# Substitutions in a minibinder against a DUF218 domain-containing protein

The target is a DUF218 domain-containing protein from the Parcubacteria group.

Target sequence: MGIPQALILACDLTPDGTNLGQKTIARLERGLRHAQETGERLIVAASWSPRHPQQPSAMAEMMASWLKEHGYTDTVVRQATRFNTRGELDVVPDVDSIISDPLHLKRVRIMIRQMYGRRKARDVNYVPTTETSMTAKGRLLEPFKCAFLYMPLWFQDGVIYLLHHSPLRRINLSY

Starting binder sequence: GDYEYFLPYPPEELKKHLEMLLSMLEAMIEKGLVYNFFNDNDPDYIDPADLEKSRLIYNYFKSVYDEIFGKQ

The two are predicted to dock like this:
């Protein structure tokens, strides 16, 4: 495909998991503007949340439906390998733009560097929302999330593996 | 045991990163923070009931560290 592609990264659902949350909608709104400005094709990829068994469909399908309801019918839907940022990035290796919150995009750049190399990380267009709903505690968490990302991928994978195969596997776990 | 996943990797690097992980978890617990390594799409999600879960995760990785390196 010759048309550049823009991935919209998922964020929240409503507390009951039946609808998209406000942060995800803010990213979708930014994605609509981005597509209007650039002609890039929108991609969504988020899978099923392990904490929201009442989701009516995979989150990418909910996001694509929202885009269709708001006039964008050409969305590419993928299926992330896990319900997290890395899982979405895994299924869009040739992405040209990524739409998310400013602080999340800093972590995304690190992930792309690790997964796809320095040249790809530099070449991606990181498209920030203007909204941030990040609380003071959320901002405090960002350095810890980044510190974990600077560890080797084999170590990160091992942490996830052990949590999945340990007595702790019931603590907000499945990927 | 469960930590057999780590045994093929360089022991000095494993030790370094387990120590970094434990330090990170300890600092987070001290600040009343919870990090869900699997579900990072919602950056503001903090379940107030989850601080004890952070202690359980710390204790688990401390036991892994001690099993691999405390016998050496």
């Amino acid at each position: 495909m010759g048309i550049p592609q823009a991935l919209i990264l998922a964020c929240d659902l409503t507390p009951d998991g039946t609808n998209l949350g406000q942060k995800t909608i803010a990213r979708l709104e930014r994605g609509l503007r981005h597509a209007q400005e650039t002609g890039e094709r929108l991609i969504v990829a988020a899978s099923w949340s392990p904490r929201h068994p009442q989701q009516p469909s995979a989150m990418a399908e909910m996001m694509a439906s929202w885009l269709k309801e708001h006039g964008y019918t050409d969305t590419v839907v993928r299926q992330a390998t896990r319900f997290n940022t890395r899982g979405e990035l895994d299924v869009v290796p040739d992405v040209d733009s990524i739409i998310s919150d400013p602080l999340h995009l800093k972590r995304v750049r690190i992930m792309i560097r690790q997964m796809y190399g320095r040249r790809k990380a530099r070449d991606v267009n990181y498209v920030p929302t203007t909204e941030t709903s990040m609380t003071a505690k959320g901002r405090l968490l960002e350095p810890f999330k980044c510190a974990f990302l600077y560890m080797p991928l084999w170590f990160q994978d091992g942490v996830i593996y052990l949590l999945h195969h340990s007595p702790l596997r019931r603590i907000n776990l499945s990927y | 045991g469960d930590y057999e996943y780590f045994l093929p990797y360089p022991p000095e690097e494993l030790k370094k990163h387990l120590e970094m992980l434990l330090s990170m978890l300890e600092a987070m617990i001290e600040k009343g923070l919870v990090y869900n390594f699997f579900n990072d799409n919602d950056p503001d999600y903090i379940d107030p009931a989850d601080l004890e879960k952070s202690r359980l995760i710390y204790n688990y990785f401390k036991s892994v560290y001690d099993e691999i390196f405390g016998k050496q």

All structures and binding outcomes here come from computation rather than measurement.

## p.Asp47Tyr

Is p.Asp47Tyr predicted to bind better or worse than the starting design? Neither; it is about the same. The binder's loop aspartate has no lasting target contact. Tyrosine reaches the target's Arg51 and Tyr175, but binder Phe38 loses Tyr175, perhaps cancelling the gain.

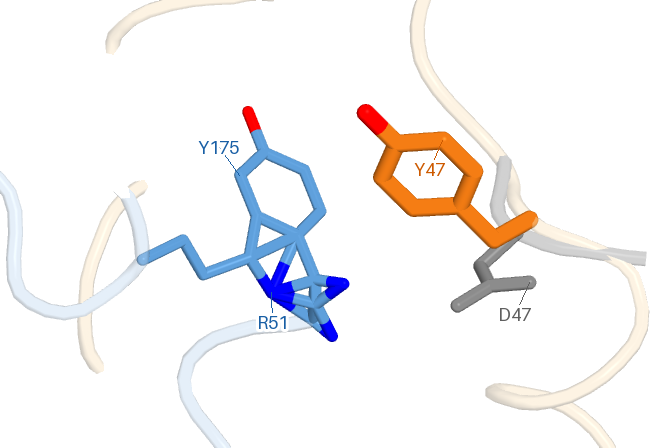
p.Asp47Tyr near target Arg51 and Tyr175, with the old side chain gray, the new one orange and target residues blue. Each close-up shows one of several predicted models, with close polar atoms joined by dashes; the text goes by what most predictions agree on, which may be fewer bonds.

## p.His17Gly

Where does p.His17Gly leave predicted binding? About equal. In the binder's second helix, histidine rests against target Met151, Pro152 and Phe155, while glycine only grazes Met151 and Phe155. That packing appears dispensable.

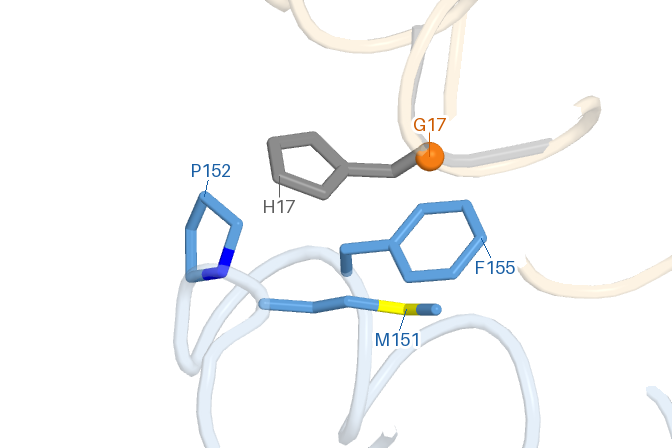
p.His17Gly near target Met151, Pro152 and Phe155.

## p.Tyr60Phe

Is p.Tyr60Phe a predicted upgrade? No, more of a sidegrade. Either ring in the binder's fourth helix lies against target Leu162, Ser166 and Leu168, suggesting that the hydroxyl adds little.

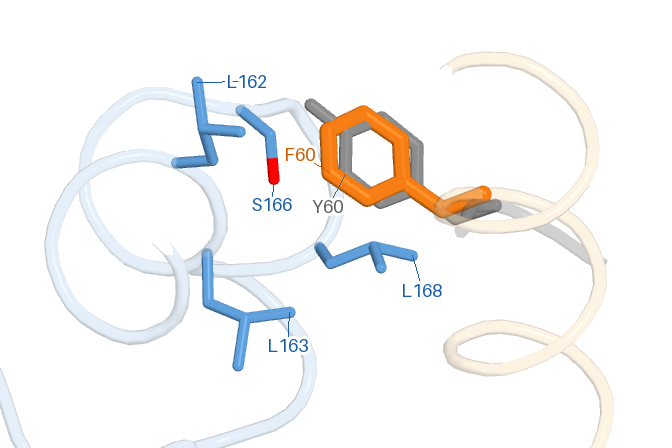
p.Tyr60Phe near target Leu162, Ser166 and Leu168.

## p.Leu33Lys

With p.Leu33Lys, would the binder be expected to hold on more firmly? No, far less firmly. Leucine in the binder's third helix nestles against target Lys137, Leu140, Leu141 and Phe144. The lysine variant cannot be placed reliably on the target, plausibly because it brings a positive charge to a greasy patch beside another lysine.

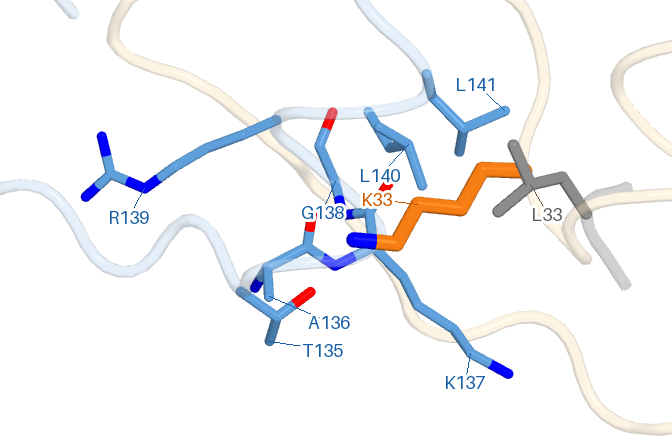
p.Leu33Lys, laid onto the earlier design's pose, near target Lys137, Leu140 and Leu141.

## p.Phe38Leu

Is predicted binding impaired by p.Phe38Leu? No, it is preserved. Phenylalanine in the binder's third helix touches target Ile160, Leu163, Leu173 and Tyr175. Leucine keeps only Leu163 and adds His164. New contacts elsewhere, including a hydrogen bond from binder Asp44 to target Thr135, may compensate.

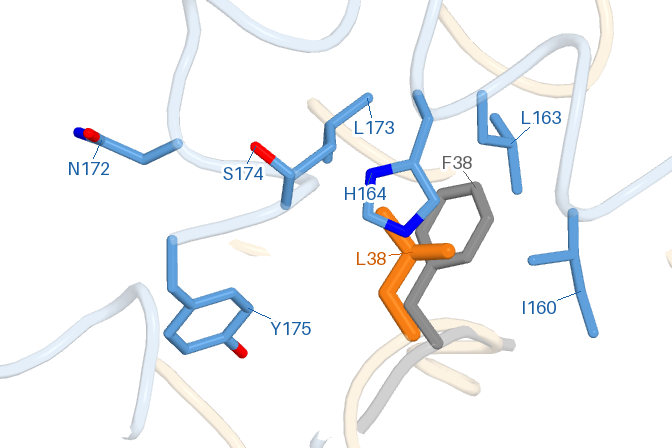
p.Phe38Leu near target Ile160, Leu163, His164, Leu173 and Tyr175.

## p.Asn36Val

Should p.Asn36Val be expected to bind better or worse? Neither, so the starting design remains the best design so far. Asparagine in the binder's third helix brushes target Asn172, and valine brushes target Leu141 instead. Neither side chain seems to contribute much.

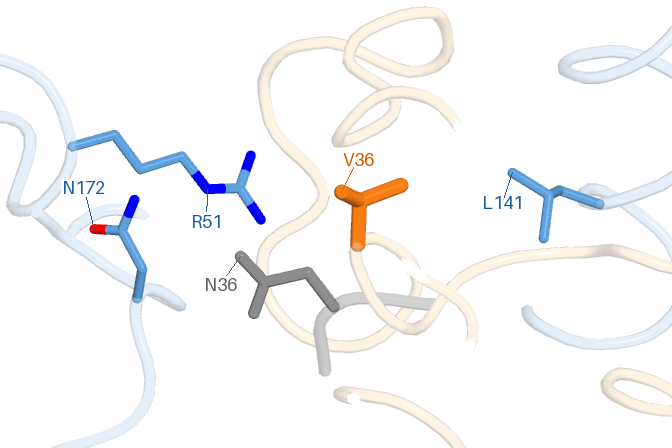
p.Asn36Val near target Arg51, Leu141 and Asn172.

## p.Asn36Glu

Does p.Asn36Glu leave modelled binding better or worse? Better, and this variant becomes the best design so far. Where asparagine hardly meets the target, glutamate forms a salt bridge with target Arg51 and lies against Lys137. Its reach and negative charge, both absent from valine, probably suit these basic residues, although contacts also shift elsewhere.

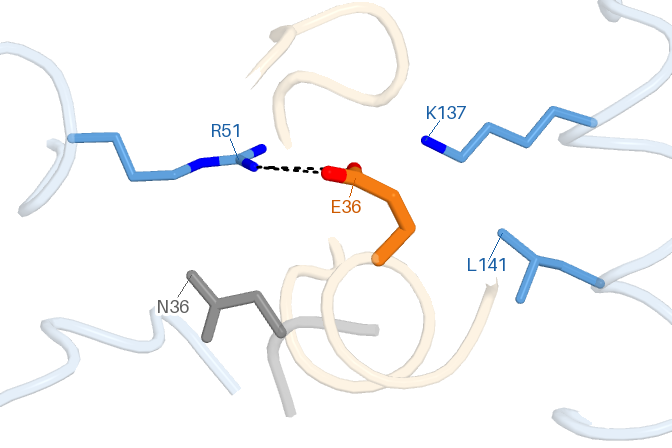
p.Asn36Glu near target Arg51, Lys137 and Leu141, with the old binder laid onto the new pose.

## p.Asn39Phe

Is p.Asn39Phe an upgrade in the predictions? No, a downgrade from the Glu36 design. The binder's loop asparagine touches target Arg51 and Leu173 and hydrogen-bonds to the Ser174 backbone. Phenylalanine keeps only Arg51. Binder Phe38 and Asp40 also lose hydrogen bonds, to target Tyr175 and Thr85 respectively, so the ring may unsettle the loop in this setting.

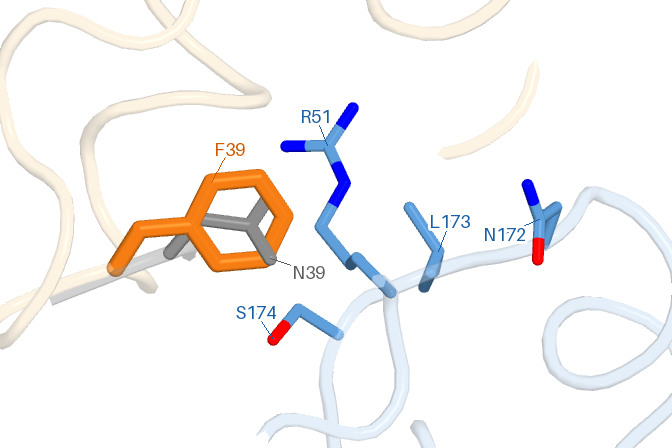
p.Asn39Phe near target Arg51, Leu173 and Ser174.

## p.Asn41Glu

Would p.Asn41Glu give a firmer predicted hold? Yes, and it joins Glu36 in the best design so far. The binder's loop asparagine touches target Phe83 and Asn84, hydrogen-bonds to Glu88 and makes a backbone hydrogen bond with Arg51. Glutamate keeps Phe83, hydrogen-bonds to target Ser49 and His52, and forms a salt bridge with Arg51. A carboxylate appears well matched to this cluster of hydrogen-bond donors and positive charge.

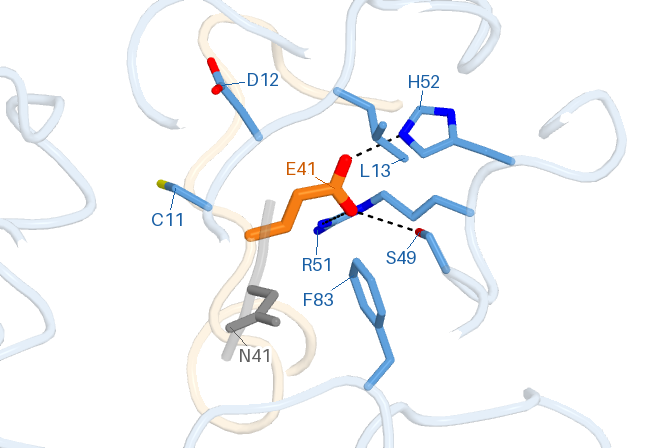
p.Asn41Glu near target Ser49, Arg51, His52 and Phe83.

## p.Asp47Tyr, with Glu36 and Glu41

With both glutamates present, is modelled binding impaired by p.Asp47Tyr? Yes, so the aspartate stays, despite having no stable target contact. Tyrosine again reaches target Arg51, but binder Tyr35 loses that residue, and binder Met24 and Met28 lose target Met151 and Leu141. The previously harmless ring may intrude now that both glutamates engage Arg51.

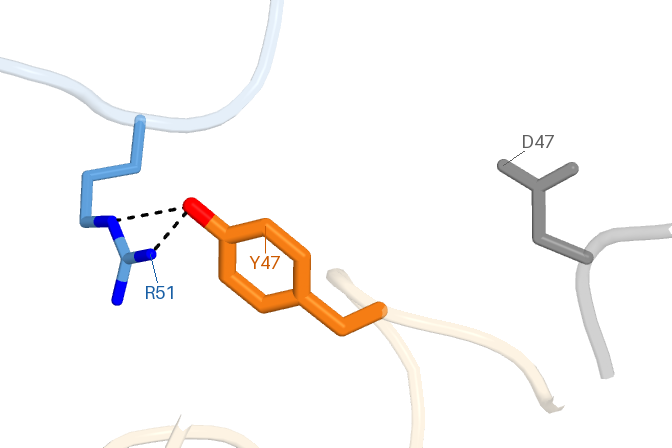
p.Asp47Tyr near target Arg51, with the old binder laid onto the new pose.

## p.Asn39Phe, with Glu36 and Glu41

Is p.Asn39Phe predicted to bind better or worse than this two-glutamate design? Neither, and it is not kept. Asparagine's hydrogen bonds with target Lys145 and Ser174 give way to ring packing against target Pro50. Binder Asp47 gains a salt bridge with target Arg51, which may offset the loss. The cost of this substitution apparently depends on its surroundings.

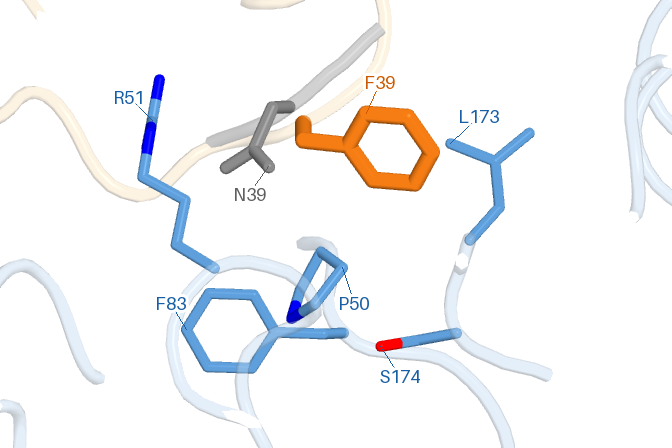
p.Asn39Phe near target Pro50, Arg51 and Ser174.

## p.Tyr60Phe, with Glu36 and Glu41

How does p.Tyr60Phe leave predicted binding in this setting? About equal. The ring still covers target Leu162, Ser166 and Leu168, though binder Asp2 slips away from Ser166. Again the hydroxyl looks optional.

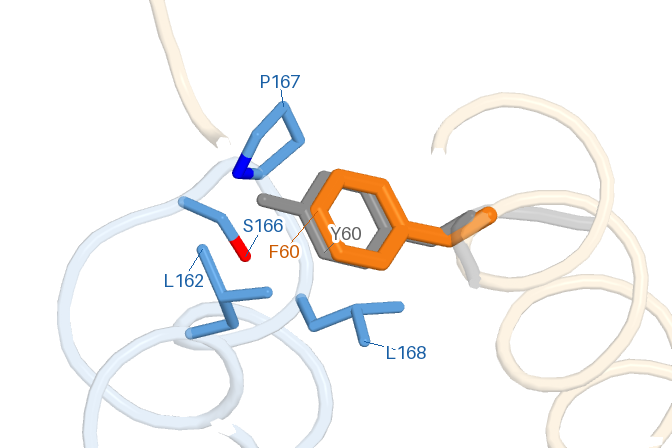
p.Tyr60Phe near target Leu162, Ser166 and Leu168.

## p.Tyr3Phe

Does p.Tyr3Phe count as a predicted upgrade? No, a sidegrade. Tyrosine in the binder's first helix only skims target Leu162, and phenylalanine makes no consistent contact, so there is probably little to lose.

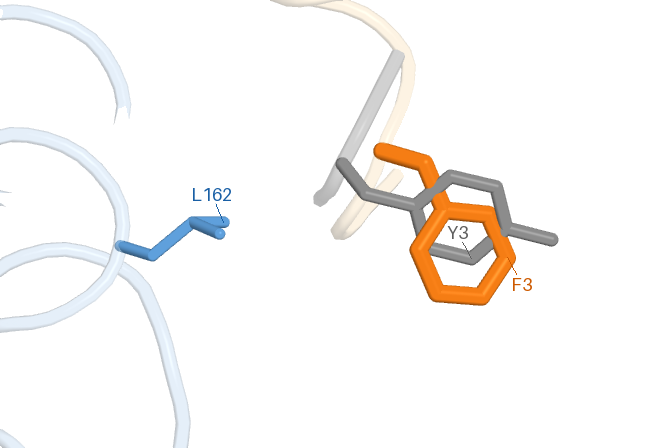
p.Tyr3Phe near target Leu162.

## p.Lys53Leu

Would the modelled binder hold on more firmly with p.Lys53Leu? No, less firmly. In the binder's fourth helix, both lysine and leucine lean on target Ile171. Leucine might seem the natural partner for isoleucine, and the contacts do not explain the drop.

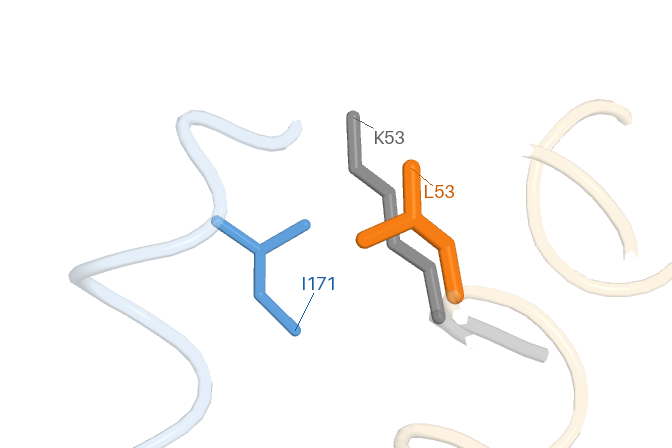
p.Lys53Leu near target Ile171.

## p.Phe38Met

Is predicted binding impaired by p.Phe38Met? Yes, it is. The binder's phenylalanine now touches target Val159, Leu163 and Tyr175, whereas methionine touches Leu163 and His164. Leucine makes those same contacts at no apparent cost in the starting design, so losing the ring is an incomplete explanation. Shifts elsewhere may matter, as binder Met24 and Met28 lose target Met151 and Leu141.

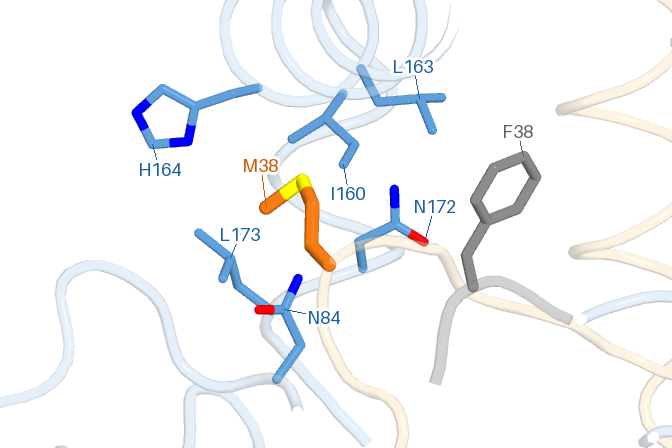
p.Phe38Met near target Leu163 and His164, with the old binder laid onto the new pose.

## p.Tyr3Leu

Should p.Tyr3Leu be expected to bind better or worse than the best design so far? Neither, and the tyrosine stays. Leucine settles against target Leu162, which tyrosine only skims, but other contacts fall away, including binder Phe6 with target Phe155. This position seems fairly indifferent among the side chains tried.

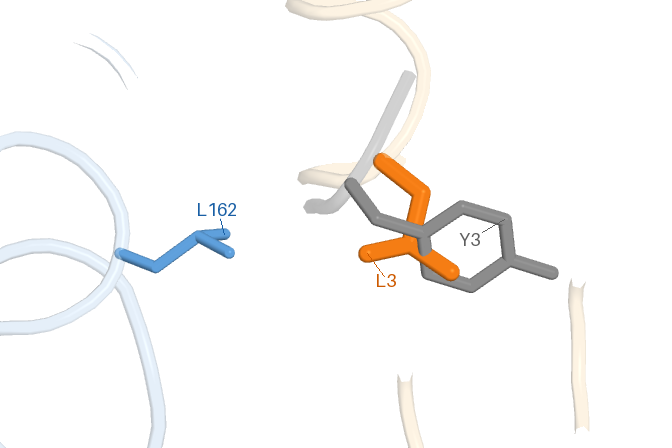
p.Tyr3Leu near target Leu162.

## What this target wants from a binder

The best design overall is p.Asn36Glu/p.Asn41Glu. It is predicted to bind far better than the starting design, with a confidently modelled interface.

Final binder sequence: GDYEYFLPYPPEELKKHLEMLLSMLEAMIEKGLVYEFFNDEDPDYIDPADLEKSRLIYNYFKSVYDEIFGKQ

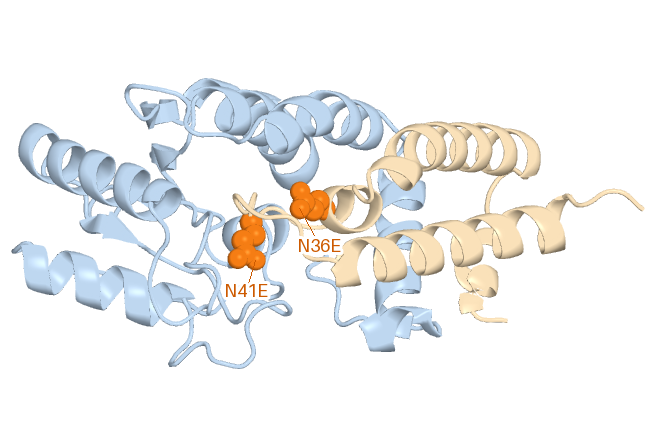
The whole final complex, with the target pale blue, the binder pale orange and the side chains that differ from the start as orange spheres.

The predictions favor acidic side chains facing the target's basic residues. Glutamates at binder positions 36 and 41 both pair with target Arg51, with Glu36 also reaching Lys137 and Glu41 reaching Ser49 and His52. Binder Asp40 and Asp44, which are never varied, add salt bridges to target Arg107, Lys145 and Lys23.

The predictions also favor nonpolar cover for the target's hydrophobic helices. Binder Leu33 belongs beside target Leu141, and Phe38 is the safest choice against Val159, Leu163 and Tyr175. Either tyrosine or phenylalanine serves at binder position 60. Binder Phe6, Leu21, Met24, Phe37 and Phe61 extend this surface across target Phe144, Phe148, Phe155 and Leu162, though their individual importance is untested. Binder positions 3 and 17 tolerate the substitutions tried.

In the binder, the predictions argue most strongly against lysine at position 33. They also disfavor methionine at 38 and leucine at 53. Phenylalanine at 39 and tyrosine at 47 are neutral or harmful depending on the rest of the design, so the polar residues there are better retained.